User: The target is a RidA family protein from Cellvibrionales: MANREVLPEGWTVPKGYANGVVTGIGETVYLGGQVGWTSELIFECHDFIGQAEQTLRNIRDILEAAGMGPENMVRMTWYILSRDDYLENLRPLGKVYRTILGKHYPAMSVVQVVALMESEALLEIEVTAVRAQDDNE
The starting design is an 83-residue minibinder: HKSFVEQMLDLARRLLYRIGGINFEDEDDEDAELNDALFDIAQAALRALKRGDRRRAIKLLREFRAKAKGGPSAAEIDYVLSQ

The predicted pose of the binder on its target:
Amino acid sequence: MANREVLPEGWTVPKGYANGVVTGIGETVYLGGQVGWTSELIFECHDFIGQAEQTLRNIRDILEAAGMGPENMVRMTWYILSRDDYLENLRPLGKVYRTILGKHYPAMSVVQVVALMESEALLEIEVTAVRAQDDNE
Amino acid sequence: HKSFVEQMLDLARRLLYRIGGINFEDEDDEDAELNDALFDIAQAALRALKRGDRRRAIKLLREFRAKAKGGPSAAEIDYVLSQ
């Protein structure tokens, strides 16, 4: 059974996220929270979009190491320092997201926090993914 | 007591969050042209408020209200602009 989106009858259809995802049977990877640093733990970018781009690449790289792709994501949580950074940058953020992860929108939350433990980080993203067996057996 | 400006800031942020998402400008949205225009107006209002241009922000929120017609955001805008 493949992963599938679920929505109660009569609810508004979400765009850019899912309200719920039911997983099929298969391996699960739980990503630790990712920040916008390189694989050598260096922040090369100090703006919101630059860090978001690197963060999303780190997520993609971990998914690949697990033998998965962005289509296997079932949960994604964004911890951001500034709502306004997110809202004012939403157009370029959407383009960066689609370039790196494609049009795969798991169950999502975006929340503003008072601080991140990495002091240079403007955002942190954690992901869960499930590679379920296809229905084409 | 949030000031009038703080209430408008909160309003603009809520409007943007409800219209926009990571899929913004995805061609699958049948209301894409309207939502794109509303997003631009709300974003301009947020930016105007952050630079202290209160009168422009009020004008932009009224333009948003007119373009969105009678949706649930209309009542929120009317409430905030009534002070």
Where do they meet?

Model: The binder's first two helices and connecting loop cover the target's helical stretch from Arg83 to Arg98, plus loop residues including Lys15, Gly16, Lys103 and Tyr105. All structures and binding effects here come from predictions rather than measurements.

User: The first trial changes the binder's Leu46. Does L46G retain less predicted affinity than the reference, our best design so far?

Model: Yes, it retains less. Leu46, in helix 2, rests against the target's Glu88, while glycine makes no lasting contact. Losing that packing, and perhaps some helix stability, may explain the drop.

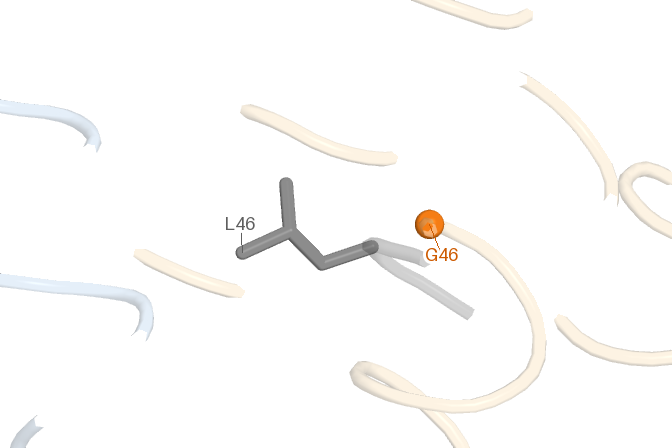
L46G, with the old binder overlaid on the new pose; close-ups show old side chains gray, new ones orange and any nearby target residues blue. Dashes in these pictures mark polar contacts in a single prediction; a bond that most other predictions lack is treated as absent in the text.

User: What is the expected outcome of R13P with E27Y?

Model: Likely much impaired. In helix 1, proline touches the target's Arg83 but gives up arginine's salt bridge to Asp84 and packing on Leu87. Tyr27, in the loop, loses the bridge to the target's Lys103. Proline may also distort the helix, but neither change is isolated.

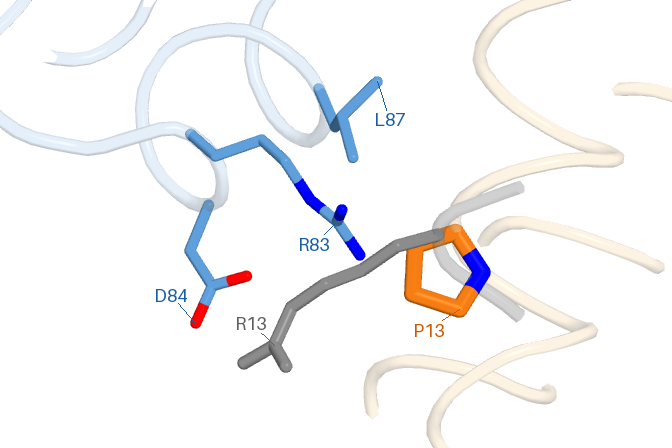
R13P with target residues Arg83, Asp84 and Leu87.

User: Consider E27P. Does it raise, lower or preserve predicted binding?

Model: It preserves it. The bridge to the target's Lys103 again disappears, so it seems dispensable. That casts suspicion on R13P in the previous trial.

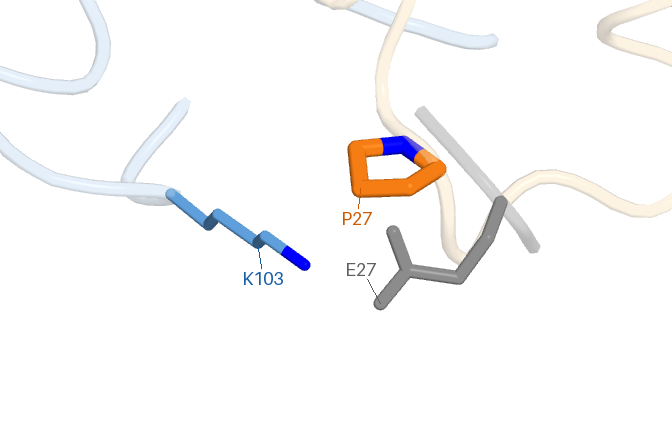
E27P with the target's Lys103.

User: How would you characterise the effect of Y17F?

Model: Neutral: modelled binding is essentially unaltered. Phenylalanine keeps helix 1 against the target's Leu87 and also meets Tyr86, suggesting the hydroxyl is unnecessary. The reference remains the starting design.

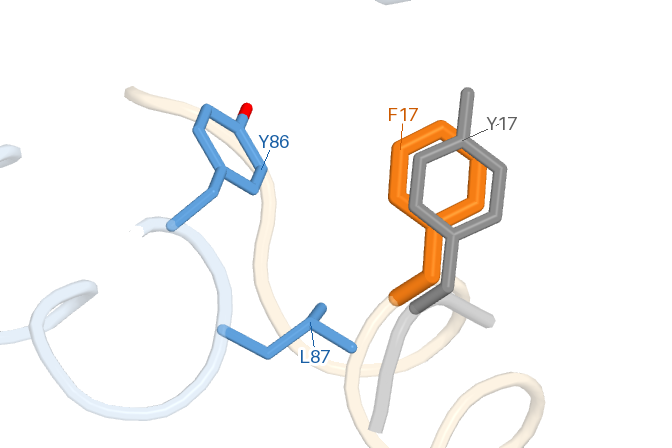
Y17F with target residues Tyr86 and Leu87.

User: Is D29G with Q43K predicted to be enhancing, neutral or detrimental?

Model: Enhancing, and both are carried forward. Gly29 drops the loop's salt bridge to the target's Lys15. In helix 2, Lys43 packs against the target's Glu88, whose backbone glutamine had hydrogen-bonded. A positive charge may suit that acidic neighbour, but the credit cannot be divided.

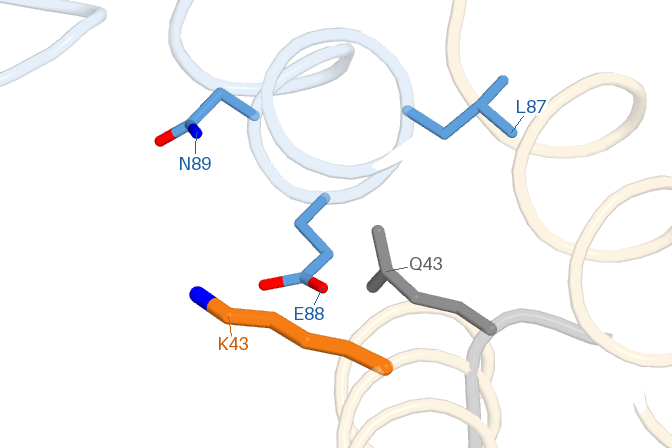
Q43K with target residues Leu87, Glu88 and Asn89.

User: What is the net effect of I22G with R47K?

Model: No net effect is predicted. Gly22 loses isoleucine's contacts with the target's Tyr97, Arg98 and Tyr105, and Lys47 only grazes Glu88, where arginine formed a salt bridge. The binder's Phe24 gains packing on the target's Leu93 and Tyr97, which may compensate. Neither change is kept.

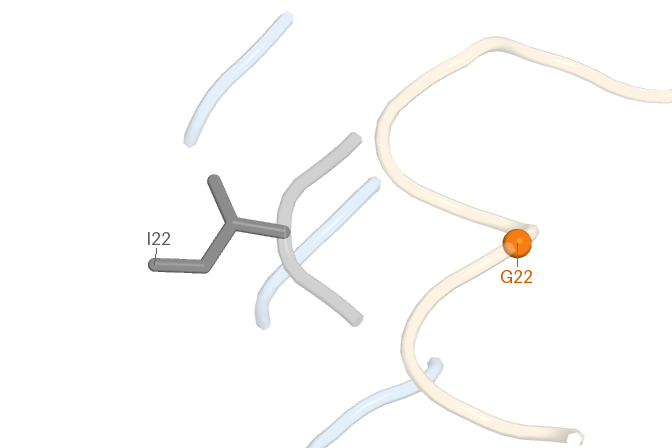
I22G, with the old binder overlaid on the new pose.

User: Does K43N retain less predicted affinity than the reference?

Model: No, about the same. Asparagine still lies against the target's Glu88 and hydrogen-bonds to its backbone, so a positive charge appears optional here. Lys43 stays.

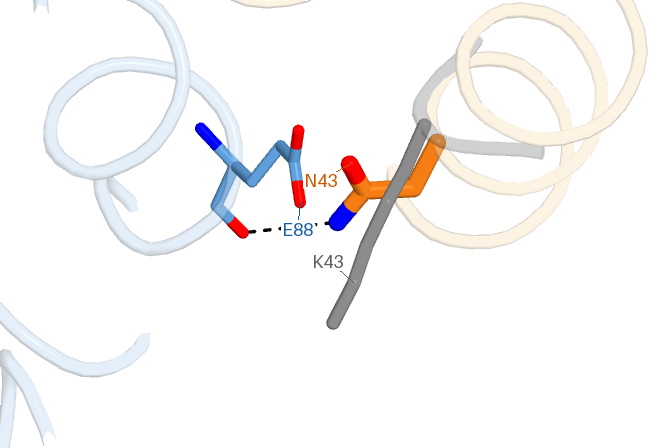
K43N with the target's Glu88.

User: What outcome is expected for G21M?

Model: Likely improved, and it joins the reference. Gly21, in helix 1, scarcely reaches the target, whereas methionine packs against its Gly16 and Leu90. The pose shifts: the binder's Phe24 gains contact with the target's Gly16 and Leu93, while Ile22 leaves Tyr97. The flexible, hydrophobic side chain plausibly fills spare room, though the shift may contribute too.

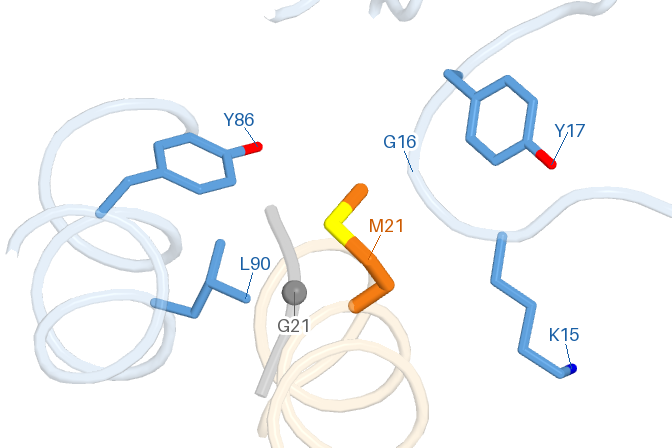
G21M with target residues Lys15, Gly16, Tyr17, Tyr86 and Leu90.

User: Does G20W raise, lower or preserve predicted binding?

Model: It lowers it sharply. Glycine just brushes the target's Leu90. Tryptophan packs against Leu90 and Arg91, but the binder's Met21 loses its hold on the target's Gly16 and Leu90. The bulky ring probably displaces better packing next door.

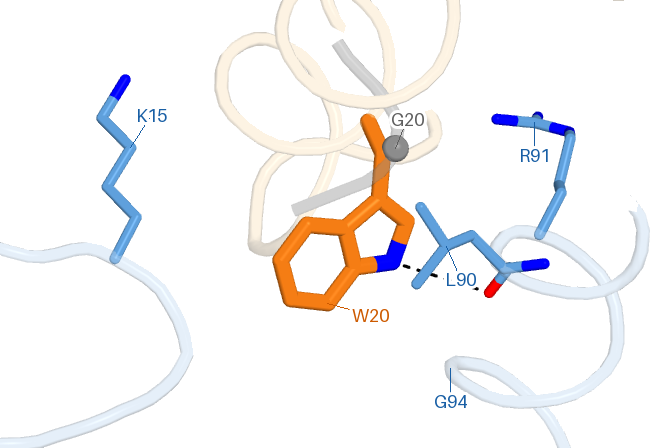
G20W with target residues Lys15, Leu90, Arg91 and Gly94.

User: How would you characterise Q7L with N23I?

Model: Favourable: predicted binding improves, and both changes are kept. Both lie in helix 1, where position 7 has no stable target contact either way. Ile23, like asparagine, packs against the target's Arg91 and makes a backbone hydrogen bond to Arg98. The contacts do not explain the gain.

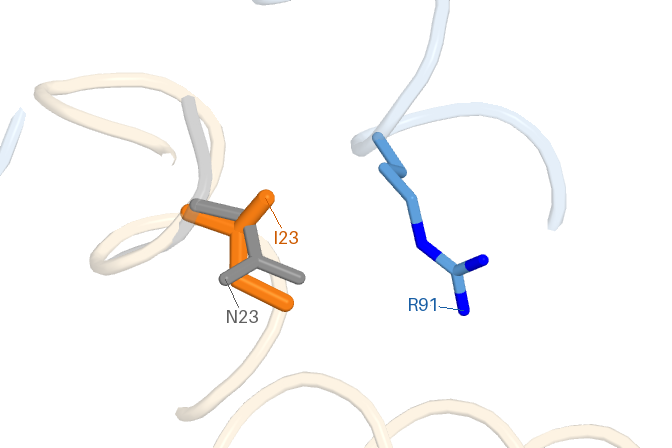
N23I with the target's Arg91.

User: Is F39Y with K67R enhancing, neutral or detrimental?

Model: Neutral in the predictions, so neither is adopted. In helix 2, tyrosine keeps phenylalanine's packing on the target's Leu90 and Arg91 and adds hydrogen bonds to the backbone from Leu87 to Leu90. Those may only repay the cost of taking a hydroxyl out of water. Position 67, in helix 3, stays clear of the target.

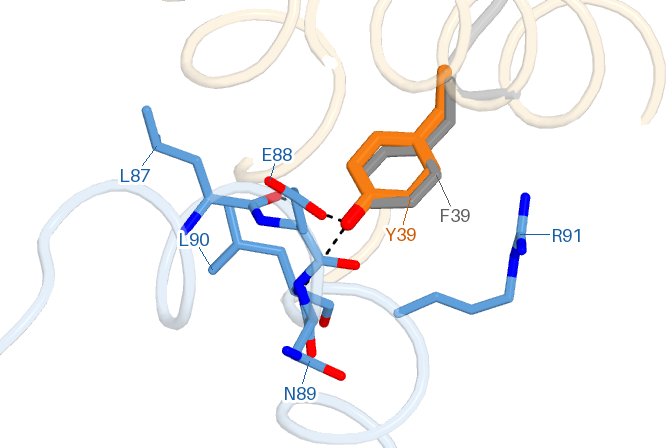
F39Y with target residues Leu87, Glu88, Asn89, Leu90 and Arg91.

User: What is the net effect of R13Y with E25I?

Model: A large predicted loss in binding. Tyr13 still packs against the target's Arg83 and Leu87, but a hydrogen bond replaces the salt bridge to Asp84. Ile25, at the end of helix 1, gives up glutamate's packing on the target's Lys15 and its hydrogen bond to the Gly16 backbone. Either lost charge could matter.

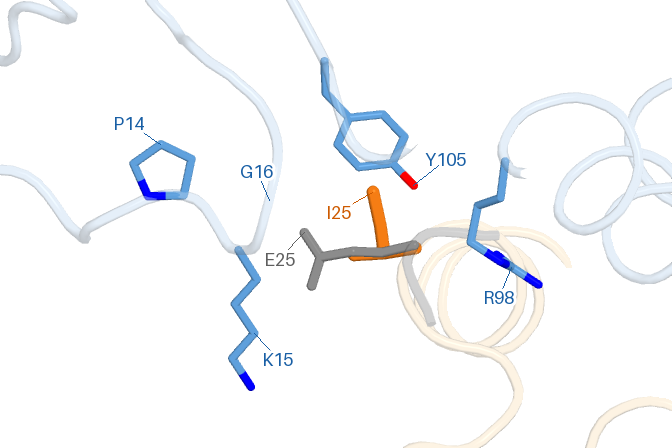
E25I with target residues Pro14, Lys15, Gly16, Arg98 and Tyr105.

User: Does S3T with S73N retain less predicted affinity than the reference?

Model: No, it retains about the same. Position 3, near the binder's N-terminus, and position 73, in helix 4, have no persistent target contact before or after. Both serines stay.

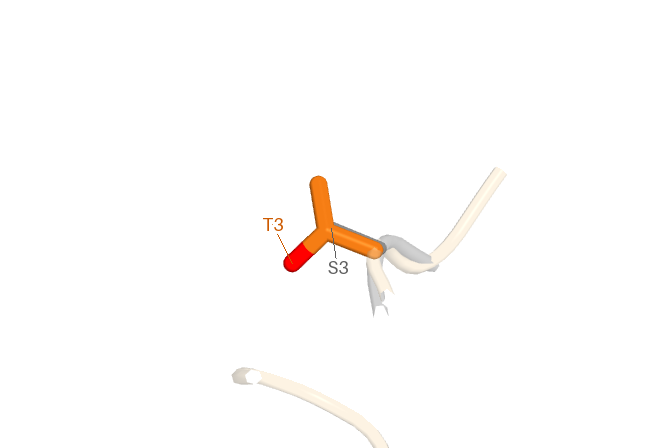
S3T, with no target residue close enough to draw.

User: What is the expected outcome of R13Q with F39V?

Model: Likely much impaired. Gln13 hydrogen-bonds to the target's Arg83 and Asp84 but cannot form a salt bridge. Val39 loses phenylalanine's packing on the target's Glu88, Leu90 and Arg91, presumably because it is too short. Both changes may contribute.

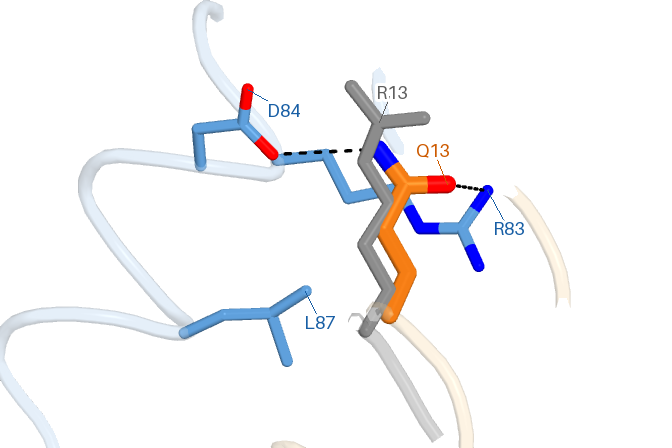
R13Q with target residues Arg83, Asp84 and Leu87.

User: Consider E76A. Does it raise, lower or preserve predicted binding?

Model: It preserves it. Neither side chain at this helix 4 position engages the target, and the reference stands.

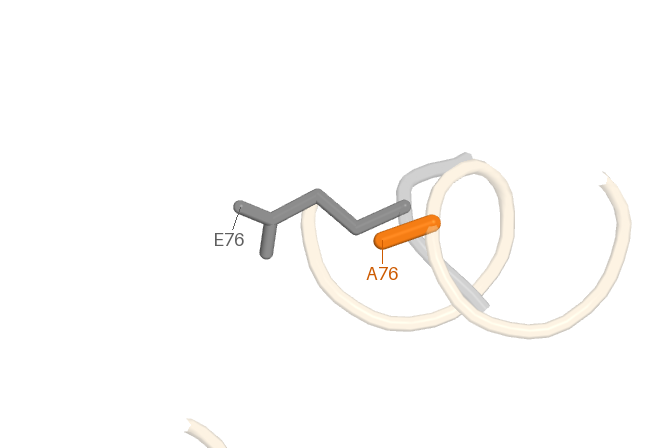
E76A, with no target residue close enough to draw.

User: How would you characterise E27P with F39Y?

Model: Neutral: computed binding is about unchanged. Pro27 keeps the loop against the target's Arg98 but loses glutamate's salt bridge to it. Tyr39 again adds hydrogen bonds to the target's backbone. This matches the earlier trials containing these changes, and neither is kept.

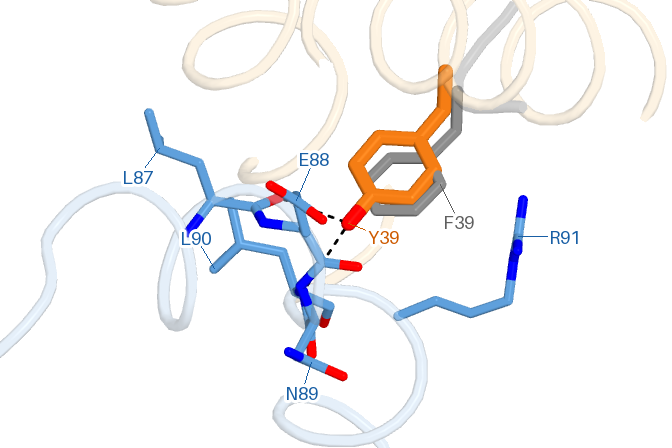
F39Y with target residues Leu87, Glu88, Asn89, Leu90 and Arg91.

User: Which design is best overall?

Model: The one carrying Q7L, G21M, N23I, D29G and Q43K. It is predicted to bind far better than the start, with a confidently modelled interface.
Its sequence is: HKSFVELMLDLARRLLYRIGMIIFEDEDGEDAELNDALFDIAKAALRALKRGDRRRAIKLLREFRAKAKGGPSAAEIDYVLSQ

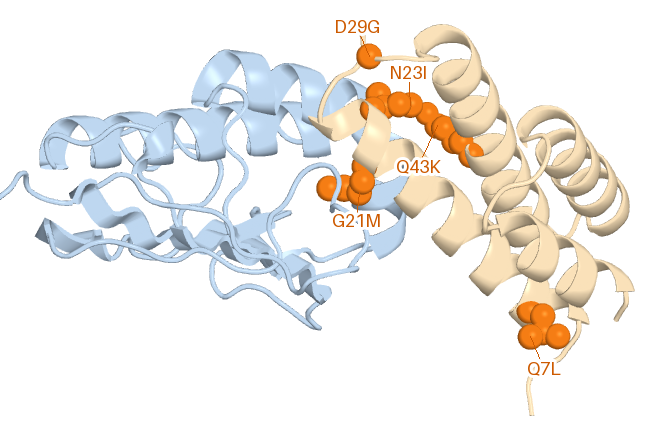
The final complex, with the target pale blue, the binder pale orange and side chains that differ from the start as orange spheres.

User: What does this target want from a binder?

Model: The predictions favor a hydrophobic centre with complementary charges around it. In the centre, the binder's Met21 reaches the target's Gly16 and Leu90, while Phe24 lies against Leu93, Tyr97 and Tyr105. Binder positions 17 and 39 accept phenylalanine or tyrosine, packing on the target's Leu87 and Leu90 respectively. Leucine suits binder position 46, and a polar residue suits 43, both beside the target's Glu88.

Around that centre, the binder's Arg13, Arg47 and Lys50 pair with the target's Asp84 or Glu88, and its Asp36 and Asp40 pair with Arg91, though most of these go untested. Arg13 looks worth keeping: every replacement comes with a large predicted loss, albeit always alongside a second change. Binder position 27 tolerates losing its charge, and the changes tried in helix 4 make little difference.

The predictions argue against tryptophan at binder position 20 and glycine at 46. Less certainly, they also discourage shrinking Phe39 or making Glu25 hydrophobic.